The binder covers a mostly helical surface of the target, a DUF3717 domain-containing protein from Paraburkholderia sediminicola, where hydrophobic side chains lie among charged ones. It is a nanobody of 116 residues. All structures and effects on binding described here are a model's computed estimates, and none has been measured.

Target sequence: MDQQPALPEEPHVTIVDVENAINVWRNRSPSPVSDDEPLILCTQARTLADLYGRMIVDRRTSVPIANVTAAQKVALEQAKP

Starting nanobody: QVQLVESGGGLVQPRGSLRLSCAASGFLFSIYVMSWYRQAPGKEREMVSTIAPSGDSTNYSDSVKGRFTISRDNAKNTVYLHMNSLKPEDTAVYYCNARYLNDQPWGQGTQVTVSS

A model of the two together, with the target as the first chain:
């Protein structure tokens, strides 16, 4: 999968970026230790999983950042080192 | 202990209808992309339909568009494939697949046979 679209000069988010961010959030907040503790530990990973899943279904490897929700943008930014 | 169990397959006449179910356990179903694939004898396994974790986005192969509908019920950890206007060419083993990052479990499949 080395084919990327000819990048426009506008910013975009790749599916690899989303996957990496999901992994960061999972490492910071491991799976809930019980069924009664899912909410806070999964919030950022959950919103990114929705973005990731839509990209898979739509067969897109990237989307313009304008098409990413505010919560998803925050989760992506906060996953950076 | 991850499991995907398909059911609802069987023998059906052309132009008939059938609903497949796939019950999931052992993972957080609501964050997975769910898909149906099928494999006919002598052919490669092919995607039939896929649905996003929220259920708000779906995709279909050209061969089934307008005839098949994918849906999911995250409260029941189940994905469905409603098949209408069935043709002999739809005869295959139908497989349920879940995908989240590198985690891509498969079910064992359910046989659908369309014949007069």
């Amino acid at each position: 999968m080395d084919q990327q679209p000819a990048l426009p000069e506008e910013p975009h988010v790749t599916i690899v970026d989303v996957e990496n961010a999901i992994n960061v959030w999972r490492n910071r907040s491991p799976s809930p230790v019980s069924d009664d503790e899912p909410l806070i530990l999964c919030t950022q990973a959950r919103t990114l999983a929705d973005l990731y899943g839509r990209m898979i279904v739509d067969r897109r490897t990237s989307v313009p950042i304008a098409n990413v929700t505010a919560a998803q943008k925050v989760a992506l930014e906060q996953a950076k080192p | 202990q991850v499991q995907l169990v398909e059911s609802g397959g069987g023998l059906v006449q052309p132009r008939g209808s059938l609903r497949l179910s796939c019950a999931a356990s052992g993972f957080l179903f609501s964050i997975y992309v769910m898909s149906w694939y099928r494999q006919a004898p002598g052919k490669e396994r092919e995607m039939v339909s896929t649905i996003a974790p929220s259920g708000d986005s779906t995709n279909y192969s050209d061969s089934v568009k307008g005839r098949f509908t994918i849906s999911r019920d995250n409260a029941k950890n189940t994905v469905y494939l409603h098949m209408n206007s069935l043709k002999p060419e739809d005869t295959a083993v139908y497989y349920c697949n879940a995908r989240y990052l590198n985690d891509q479990p498969w079910g064992q499949g359910t046989q659908v046979t369309v014949s007069s």

Numbering runs sequentially along each chain and follows no antibody scheme. At the start, the nanobody's CDR1 loop meets target Arg46, Ala49, Gly53 and Ile56. CDR2 lies along target Gly53, Val57 and Asp58, while CDR3 reaches target Glu19, Ile22, Arg26, Ala49, Tyr52 and Ile56. Every change is made in the binder, and each candidate is compared with the incumbent, the best design so far.

## Positions 54, 57 and 59

What do Ser54Asn, Ser57Ile and Asn59Glu do together in CDR2?

Prediction: They are expected to hurt. In the starting design, binder Ser54 has no stable contact, Ser57 hydrogen-bonds to target Asp58, and Asn59 to the backbone of target Val57. The model cannot place the candidate reliably. Neither isoleucine nor charged glutamate can donate a side-chain hydrogen bond, which may matter, but no change is isolated.

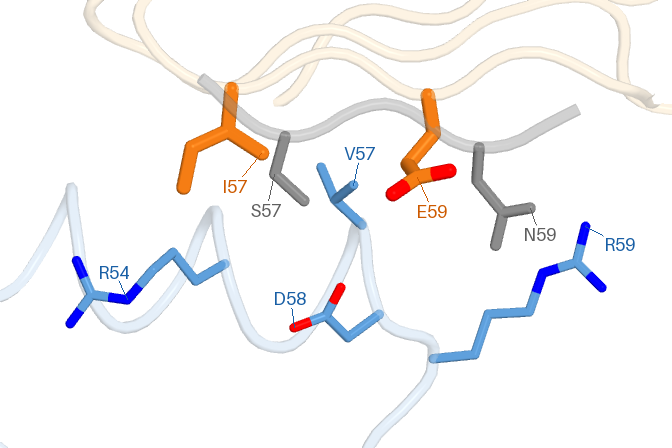
Ser57Ile and Asn59Glu near target Val57 and Asp58, with old side chains gray, new ones orange and target residues blue. These views use one predicted model apiece and draw its polar contacts as dashes; some don't hold up in repeat predictions, and the text doesn't count them.

## Position 30

How does Ser30Asn in CDR1 fare?

Prediction: Affinity is expected to stay about the same. Serine and asparagine both hydrogen-bond to target Arg46, so one small polar group seems to stand in for the other. The incumbent stays.

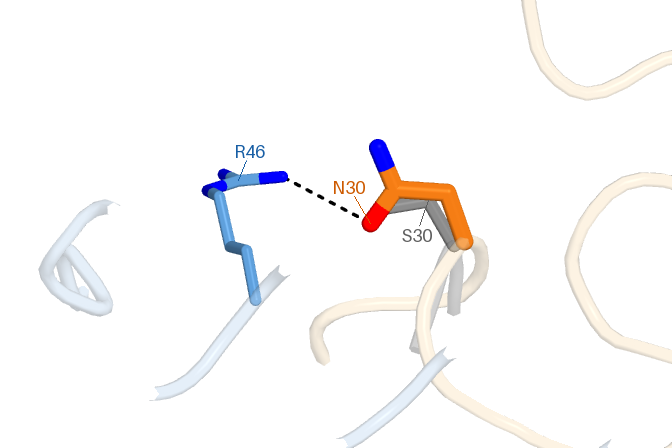
Ser30Asn beside target Arg46.

## Positions 28, 52 and 99

What follows from Leu28Glu, Ala52Ser and Arg99Lys, one in each CDR?

Prediction: The candidate comes out ahead, and all three changes carry forward. Binder Ala52 only grazes the target, whereas serine rests against target Arg54. Binder Pro53 and Ser54 also engage target Asp50, the latter through a backbone hydrogen bond. A closer fit of CDR2 may outweigh the loss of contacts between binder position 99 and target Ile56, and between binder Ser57 and target Asp58. Position 28 has no stable contact before or after. No single change can take the credit.

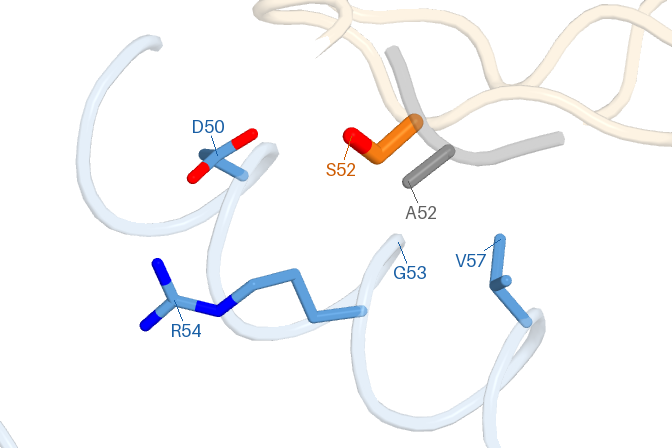
Ala52Ser near target Asp50, Gly53, Arg54 and Val57.

## Positions 52, 100 and 101

What happens with Ser52Tyr in CDR2 and Tyr100Glu and Leu101Thr in CDR3?

Prediction: The candidate is far less likely to bind, by the model, which finds no dependable arrangement for it. A bulky ring replaces the serine beside target Arg54. CDR3 also gives up a ring near target Ile22 and a leucine against target Glu19 and Tyr52. Crowding and lost hydrophobic surface could both contribute.

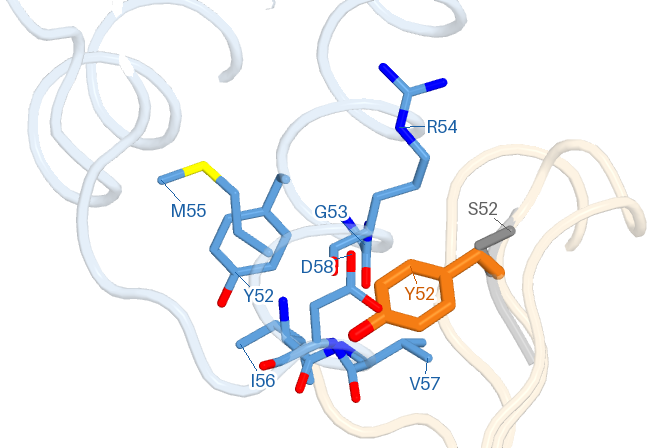
Ser52Tyr near target Gly53, Arg54 and Val57, with the candidate laid onto the earlier design's pose.

## Positions 32, 53 and 100

How do Tyr32Phe, Pro53Val and Tyr100Leu fare, spread across the three CDRs?

Prediction: They are expected to reduce affinity. Binder position 32 makes no lasting contact either way. Val53 keeps proline's contact with target Asp50 but exchanges target Gly53 for Ala49. Leu100 meets target Tyr52 in place of tyrosine's light touch on target Ile22 and Arg26. These exchanges do not reveal which change is costly.

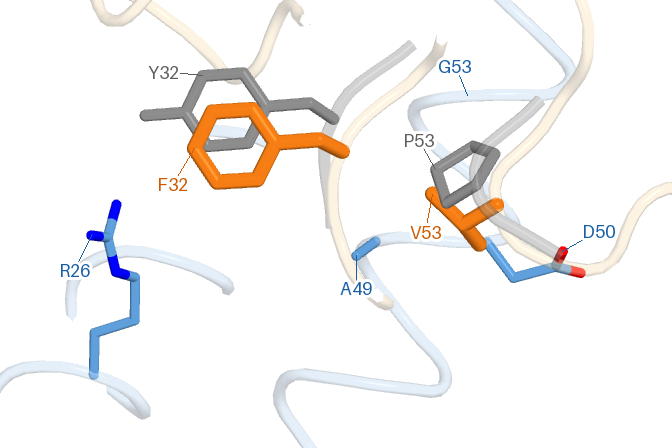
Pro53Val and Tyr32Phe with target Arg26, Ala49, Asp50 and Gly53.

## Position 57

What does Ser57Ile in CDR2 do alone?

Prediction: It comes out level with the incumbent, which stays. Isoleucine keeps serine's contacts with target Arg54 and Val57 and extends to target Asp58, while binder Glu28 forms a salt bridge with target Arg46. Added contacts evidently need not improve a design.

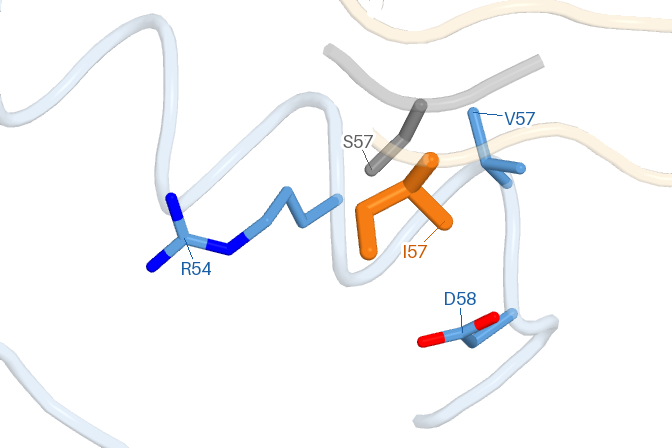
Ser57Ile against target Arg54, Val57 and Asp58.

## Positions 50, 52 and 57

What comes of Thr50Phe, Ser52Asp and Ser57Asp in CDR2?

Prediction: They are expected to hurt badly, and the candidate's placement is uncertain. The original small side chains lie against target Arg54 and Val57. Aspartate might seem a good partner for arginine, but target Asp50 and Asp58 are also nearby and could repel it. The phenylalanine may also be too large.

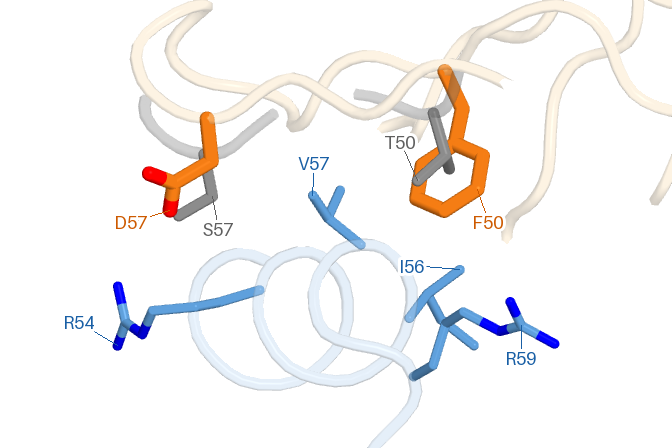
Ser57Asp and Thr50Phe near target Arg54, Ile56 and Val57.

## Position 30 again

What is the effect of Ser30Leu in CDR1?

Prediction: A large drop in affinity is expected. In this incumbent, serine only brushes target Arg46, and leucine does the same, so the contacts do not explain the loss. The earlier tolerance of asparagine suggests that a polar residue suits this spot beside a charge.

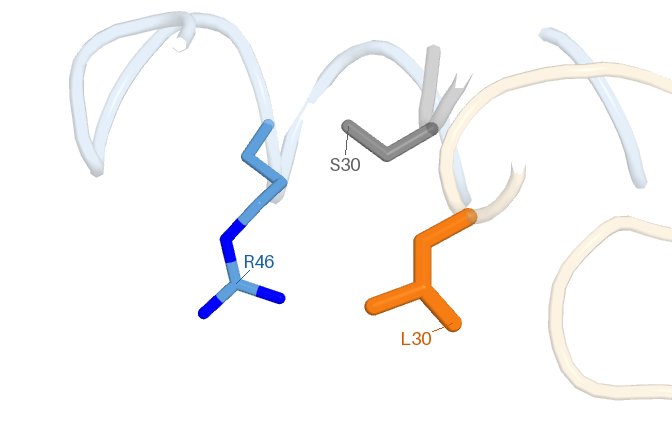
Ser30Leu beside target Arg46.

## Position 100

What does Tyr100Phe do in CDR3?

Prediction: It is expected to enhance affinity, and the candidate becomes the incumbent. Tyrosine only skims target Ile22 and Arg26, while phenylalanine settles against target Ile22, Leu41 and Ala49. Without the hydroxyl, the ring probably fits this hydrophobic patch better. Elsewhere, binder Glu28 gains a salt bridge with target Arg46, and binder Pro53 loses contact with target Asp50.

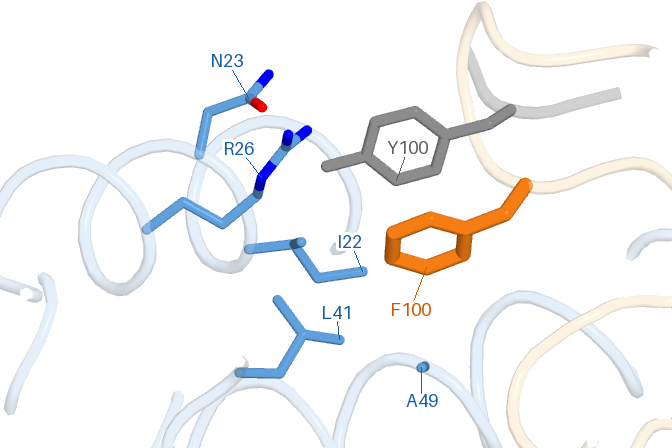
Tyr100Phe among target Ile22, Arg26, Leu41 and Ala49.

## Positions 53, 54 and 99

How does a candidate with Pro53Arg and Ser54Thr in CDR2 and Lys99Phe in CDR3 compare?

Prediction: It comes out far behind. Binder Arg53 forms a salt bridge with target Asp50 but brings positive charge close to target Arg46. Thr54 loses serine's hydrogen bond to that aspartate, and binder Ser52 leaves target Arg54. Phe99 adds target Tyr52 to the Ile56 contact that lysine makes in this incumbent. Repulsion and a disturbed CDR2 plausibly outweigh the gains.

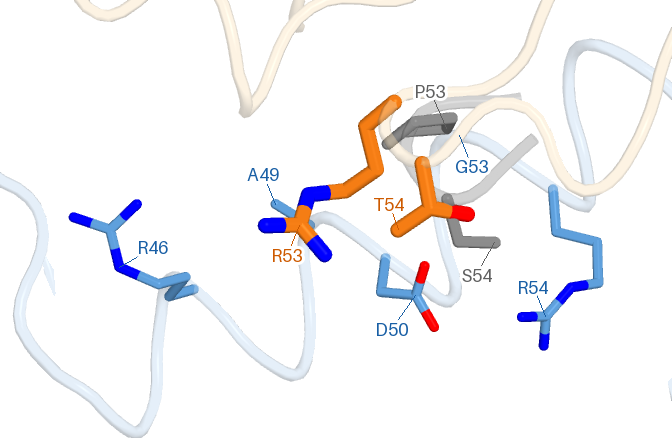
Pro53Arg and Ser54Thr near target Arg46, Asp50 and Arg54.

## Position 51

What happens with Ile51Ser in CDR2?

Prediction: The candidate is about as likely to bind as the incumbent, by the model, and is not kept. Both side chains make only glancing contact with target Val57, so this position seems to contribute little to the interface.

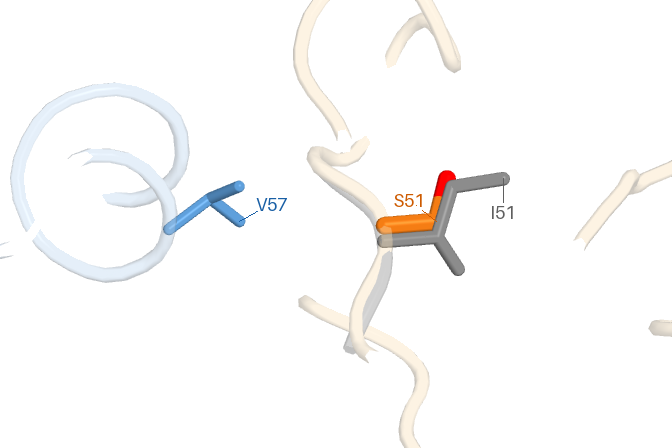
Ile51Ser near target Val57.

## Position 100 again

How does Phe100Val in CDR3 fare?

Prediction: This change is expected to hurt. Phenylalanine touches target Ile22, Leu41 and Ala49, whereas valine holds no stable contact. Hydrophobic character alone seems insufficient, since the side chain must also reach the patch.

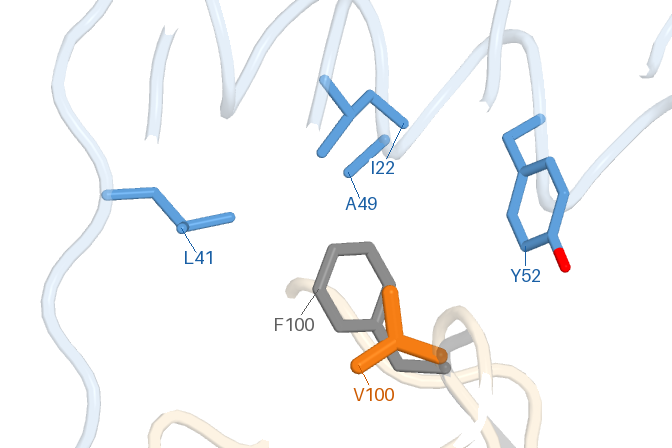
Phe100Val with target Ile22, Leu41, Ala49 and Tyr52.

## Position 33

What follows from Val33Ala in CDR1?

Prediction: The candidate is less likely to bind, by the model. Valine covers target Gly53, Ile56 and Val57, but alanine retains only Ile56, and binder Phe100 also loses target Leu41. Glycine has no side chain, so it leaves a hollow on the helix that valine probably fills better.

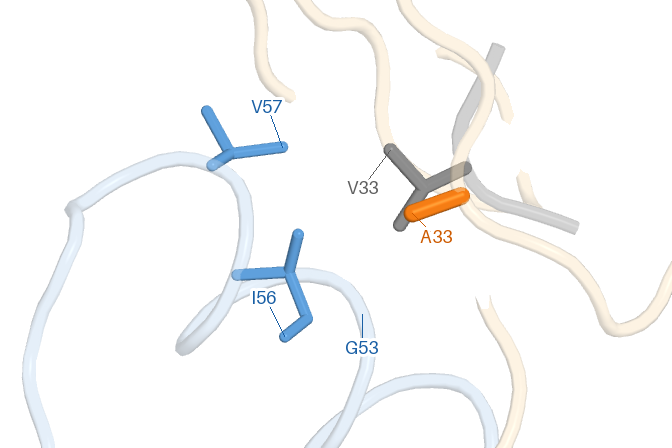
Val33Ala against target Gly53, Ile56 and Val57.

## Positions 52, 53 and 57

What do Ser52Leu, Pro53Ile and Ser57Gly do to CDR2?

Prediction: They are expected to reduce affinity sharply, and no trustworthy pose emerges. The original residues lie against target Arg54, Gly53 and Val57, respectively. Added bulk may crowd the helix, while removing proline and introducing glycine may loosen the loop.

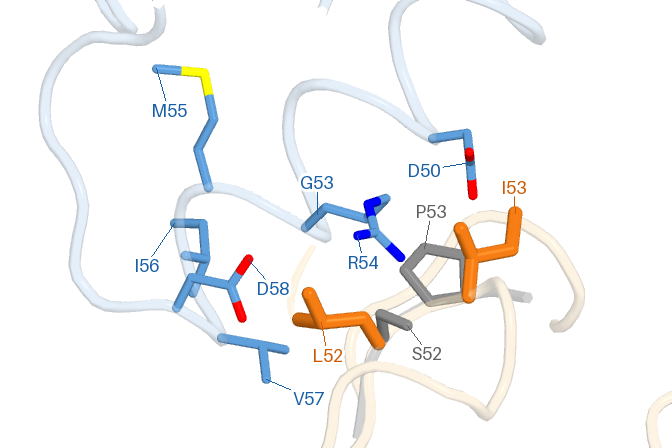
Pro53Ile and Ser52Leu near target Asp50, Gly53 and Arg54, with the candidate laid onto the earlier design's pose.

## Position 53

What is the effect of Pro53Met in CDR2?

Prediction: It is expected to make little difference, so proline stays. Methionine trades target Gly53 for Ala49 and Asp50, and binder Leu101 gains a backbone hydrogen bond to target Tyr52. Binder Glu28, Val33 and Ser52 lose their contacts with target Arg46, Val57 and Arg54, respectively. Gains and losses appear to cancel.

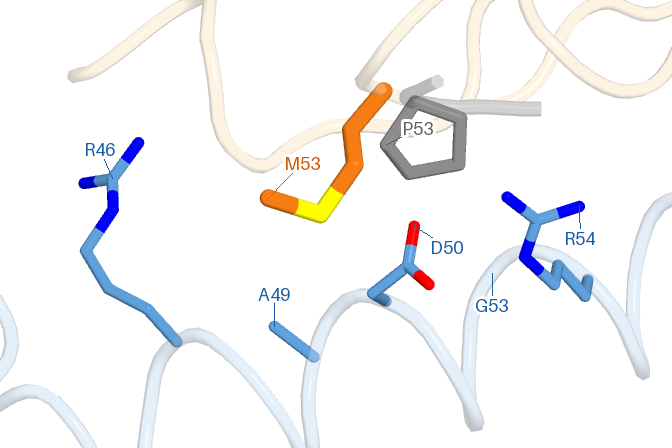
Pro53Met near target Ala49, Asp50 and Gly53.

## Position 31

How does Ile31Thr in CDR1 compare?

Prediction: It is expected to help, and it carries forward. Threonine keeps isoleucine's contacts with target Leu41 and Ala49, and the gains appear elsewhere. Binder Glu28 now rests on target Ile40 and hydrogen-bonds to the backbone of target Leu41, while binder Pro53 regains target Asp50. The smaller side chain may let CDR1 sit closer to the target's loop.

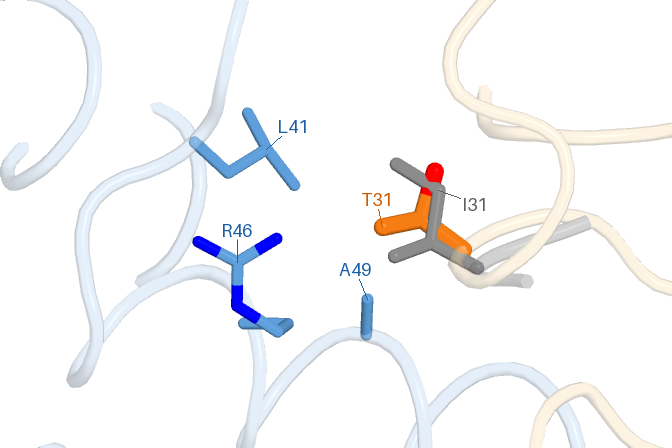
Ile31Thr near target Leu41, Arg46 and Ala49.

## Positions 31, 51 and 52

What comes of Thr31Ile in CDR1 with Ile51Asn and Ser52Val in CDR2?

Prediction: The candidate falls far behind. Binder Ile31 keeps target Leu41 but loses Ala49, and binder Glu28 lets go of target Ile40 and Leu41. Asn51 loses a faint contact with target Val57, and Val52 shifts from target Arg54 to Gly53. Reversing the previous change probably explains part of the loss, though the CDR2 changes may add to it.

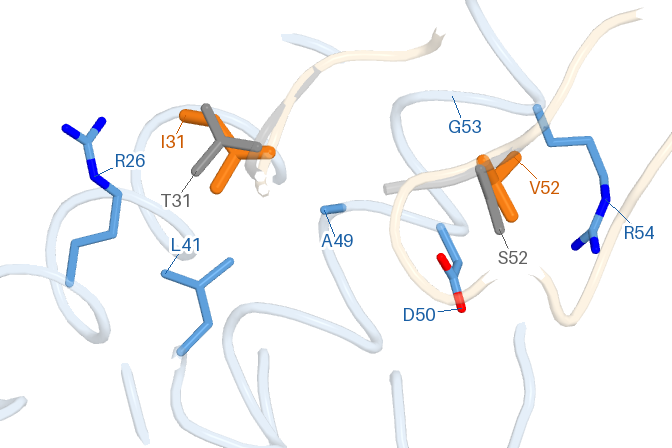
Thr31Ile and Ser52Val near target Leu41, Ala49, Gly53 and Arg54, with the old binder laid onto the new pose.

## Positions 28, 53 and 100

What happens with Glu28Ile, Pro53Val and Phe100Leu, one in each CDR?

Prediction: By the model, the candidate is much less likely to bind. Binder Ile28 lies along target Leu39, Ile40 and Leu41 but cannot make glutamate's hydrogen bond or its salt bridge with target Arg46. Val53 again trades target Gly53 for Ala49. Leu100 keeps target Tyr52 but loses Ile22, Leu41 and Ala49. Both the polar links and the ring's coverage may be missed.

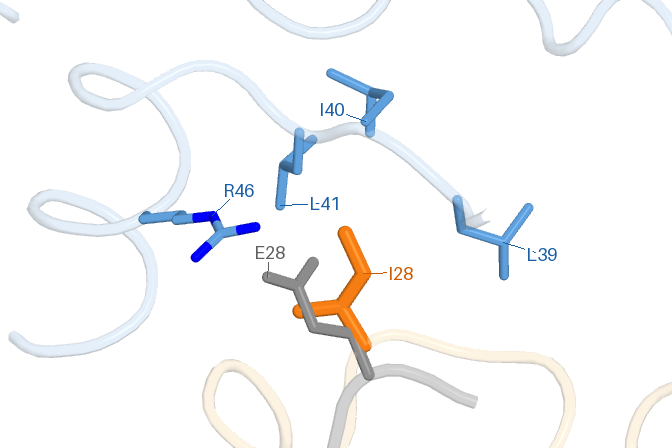
Glu28Ile beside target Leu39, Ile40, Leu41 and Arg46.

## The final design

The best design overall carries Leu28Glu, Ile31Thr, Ala52Ser, Arg99Lys and Tyr100Phe. It comes out far ahead of the start in the prediction, and the model is confident of its interface.

Final nanobody: QVQLVESGGGLVQPRGSLRLSCAASGFEFSTYVMSWYRQAPGKEREMVSTISPSGDSTNYSDSVKGRFTISRDNAKNTVYLHMNSLKPEDTAVYYCNAKFLNDQPWGQGTQVTVSS

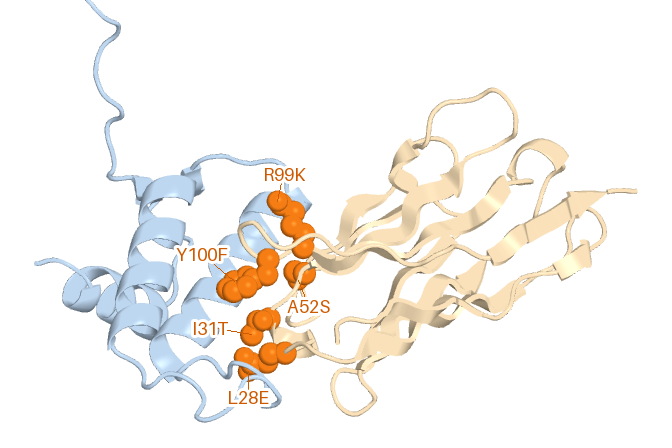
The whole final complex, with the target pale blue, the binder pale orange and side chains that differ from the start as orange spheres.

## What this target wants

The predictions favor phenylalanine at binder position 100, against target Ile22, Leu41, Ala49 and Tyr52, and valine at 33, over target Gly53, Ile56 and Val57. Shrinking either is expected to hurt. Binder Leu101 and Lys99 extend this coverage, though neither is tested alone.

In CDR1, the predictions favor threonine over isoleucine at 31 and a small polar residue over leucine at 30. Binder Glu28 complements target Arg46 and the backbone of target Leu41, although its own contribution is never isolated.

In CDR2, the favored design keeps compact residues along the helix: binder Thr50, Ser57 and Asn59 at target Val57, Ser52 at target Arg54, and Pro53 and Ser54 at target Asp50. Positions 51, 53 and 57 each tolerate a substitution without predicted gain. The predictions argue against enlarging position 52, placing arginine at 53 near target Arg46, or adding acidic residues to this loop, but those warnings are less certain because each rests on combined changes.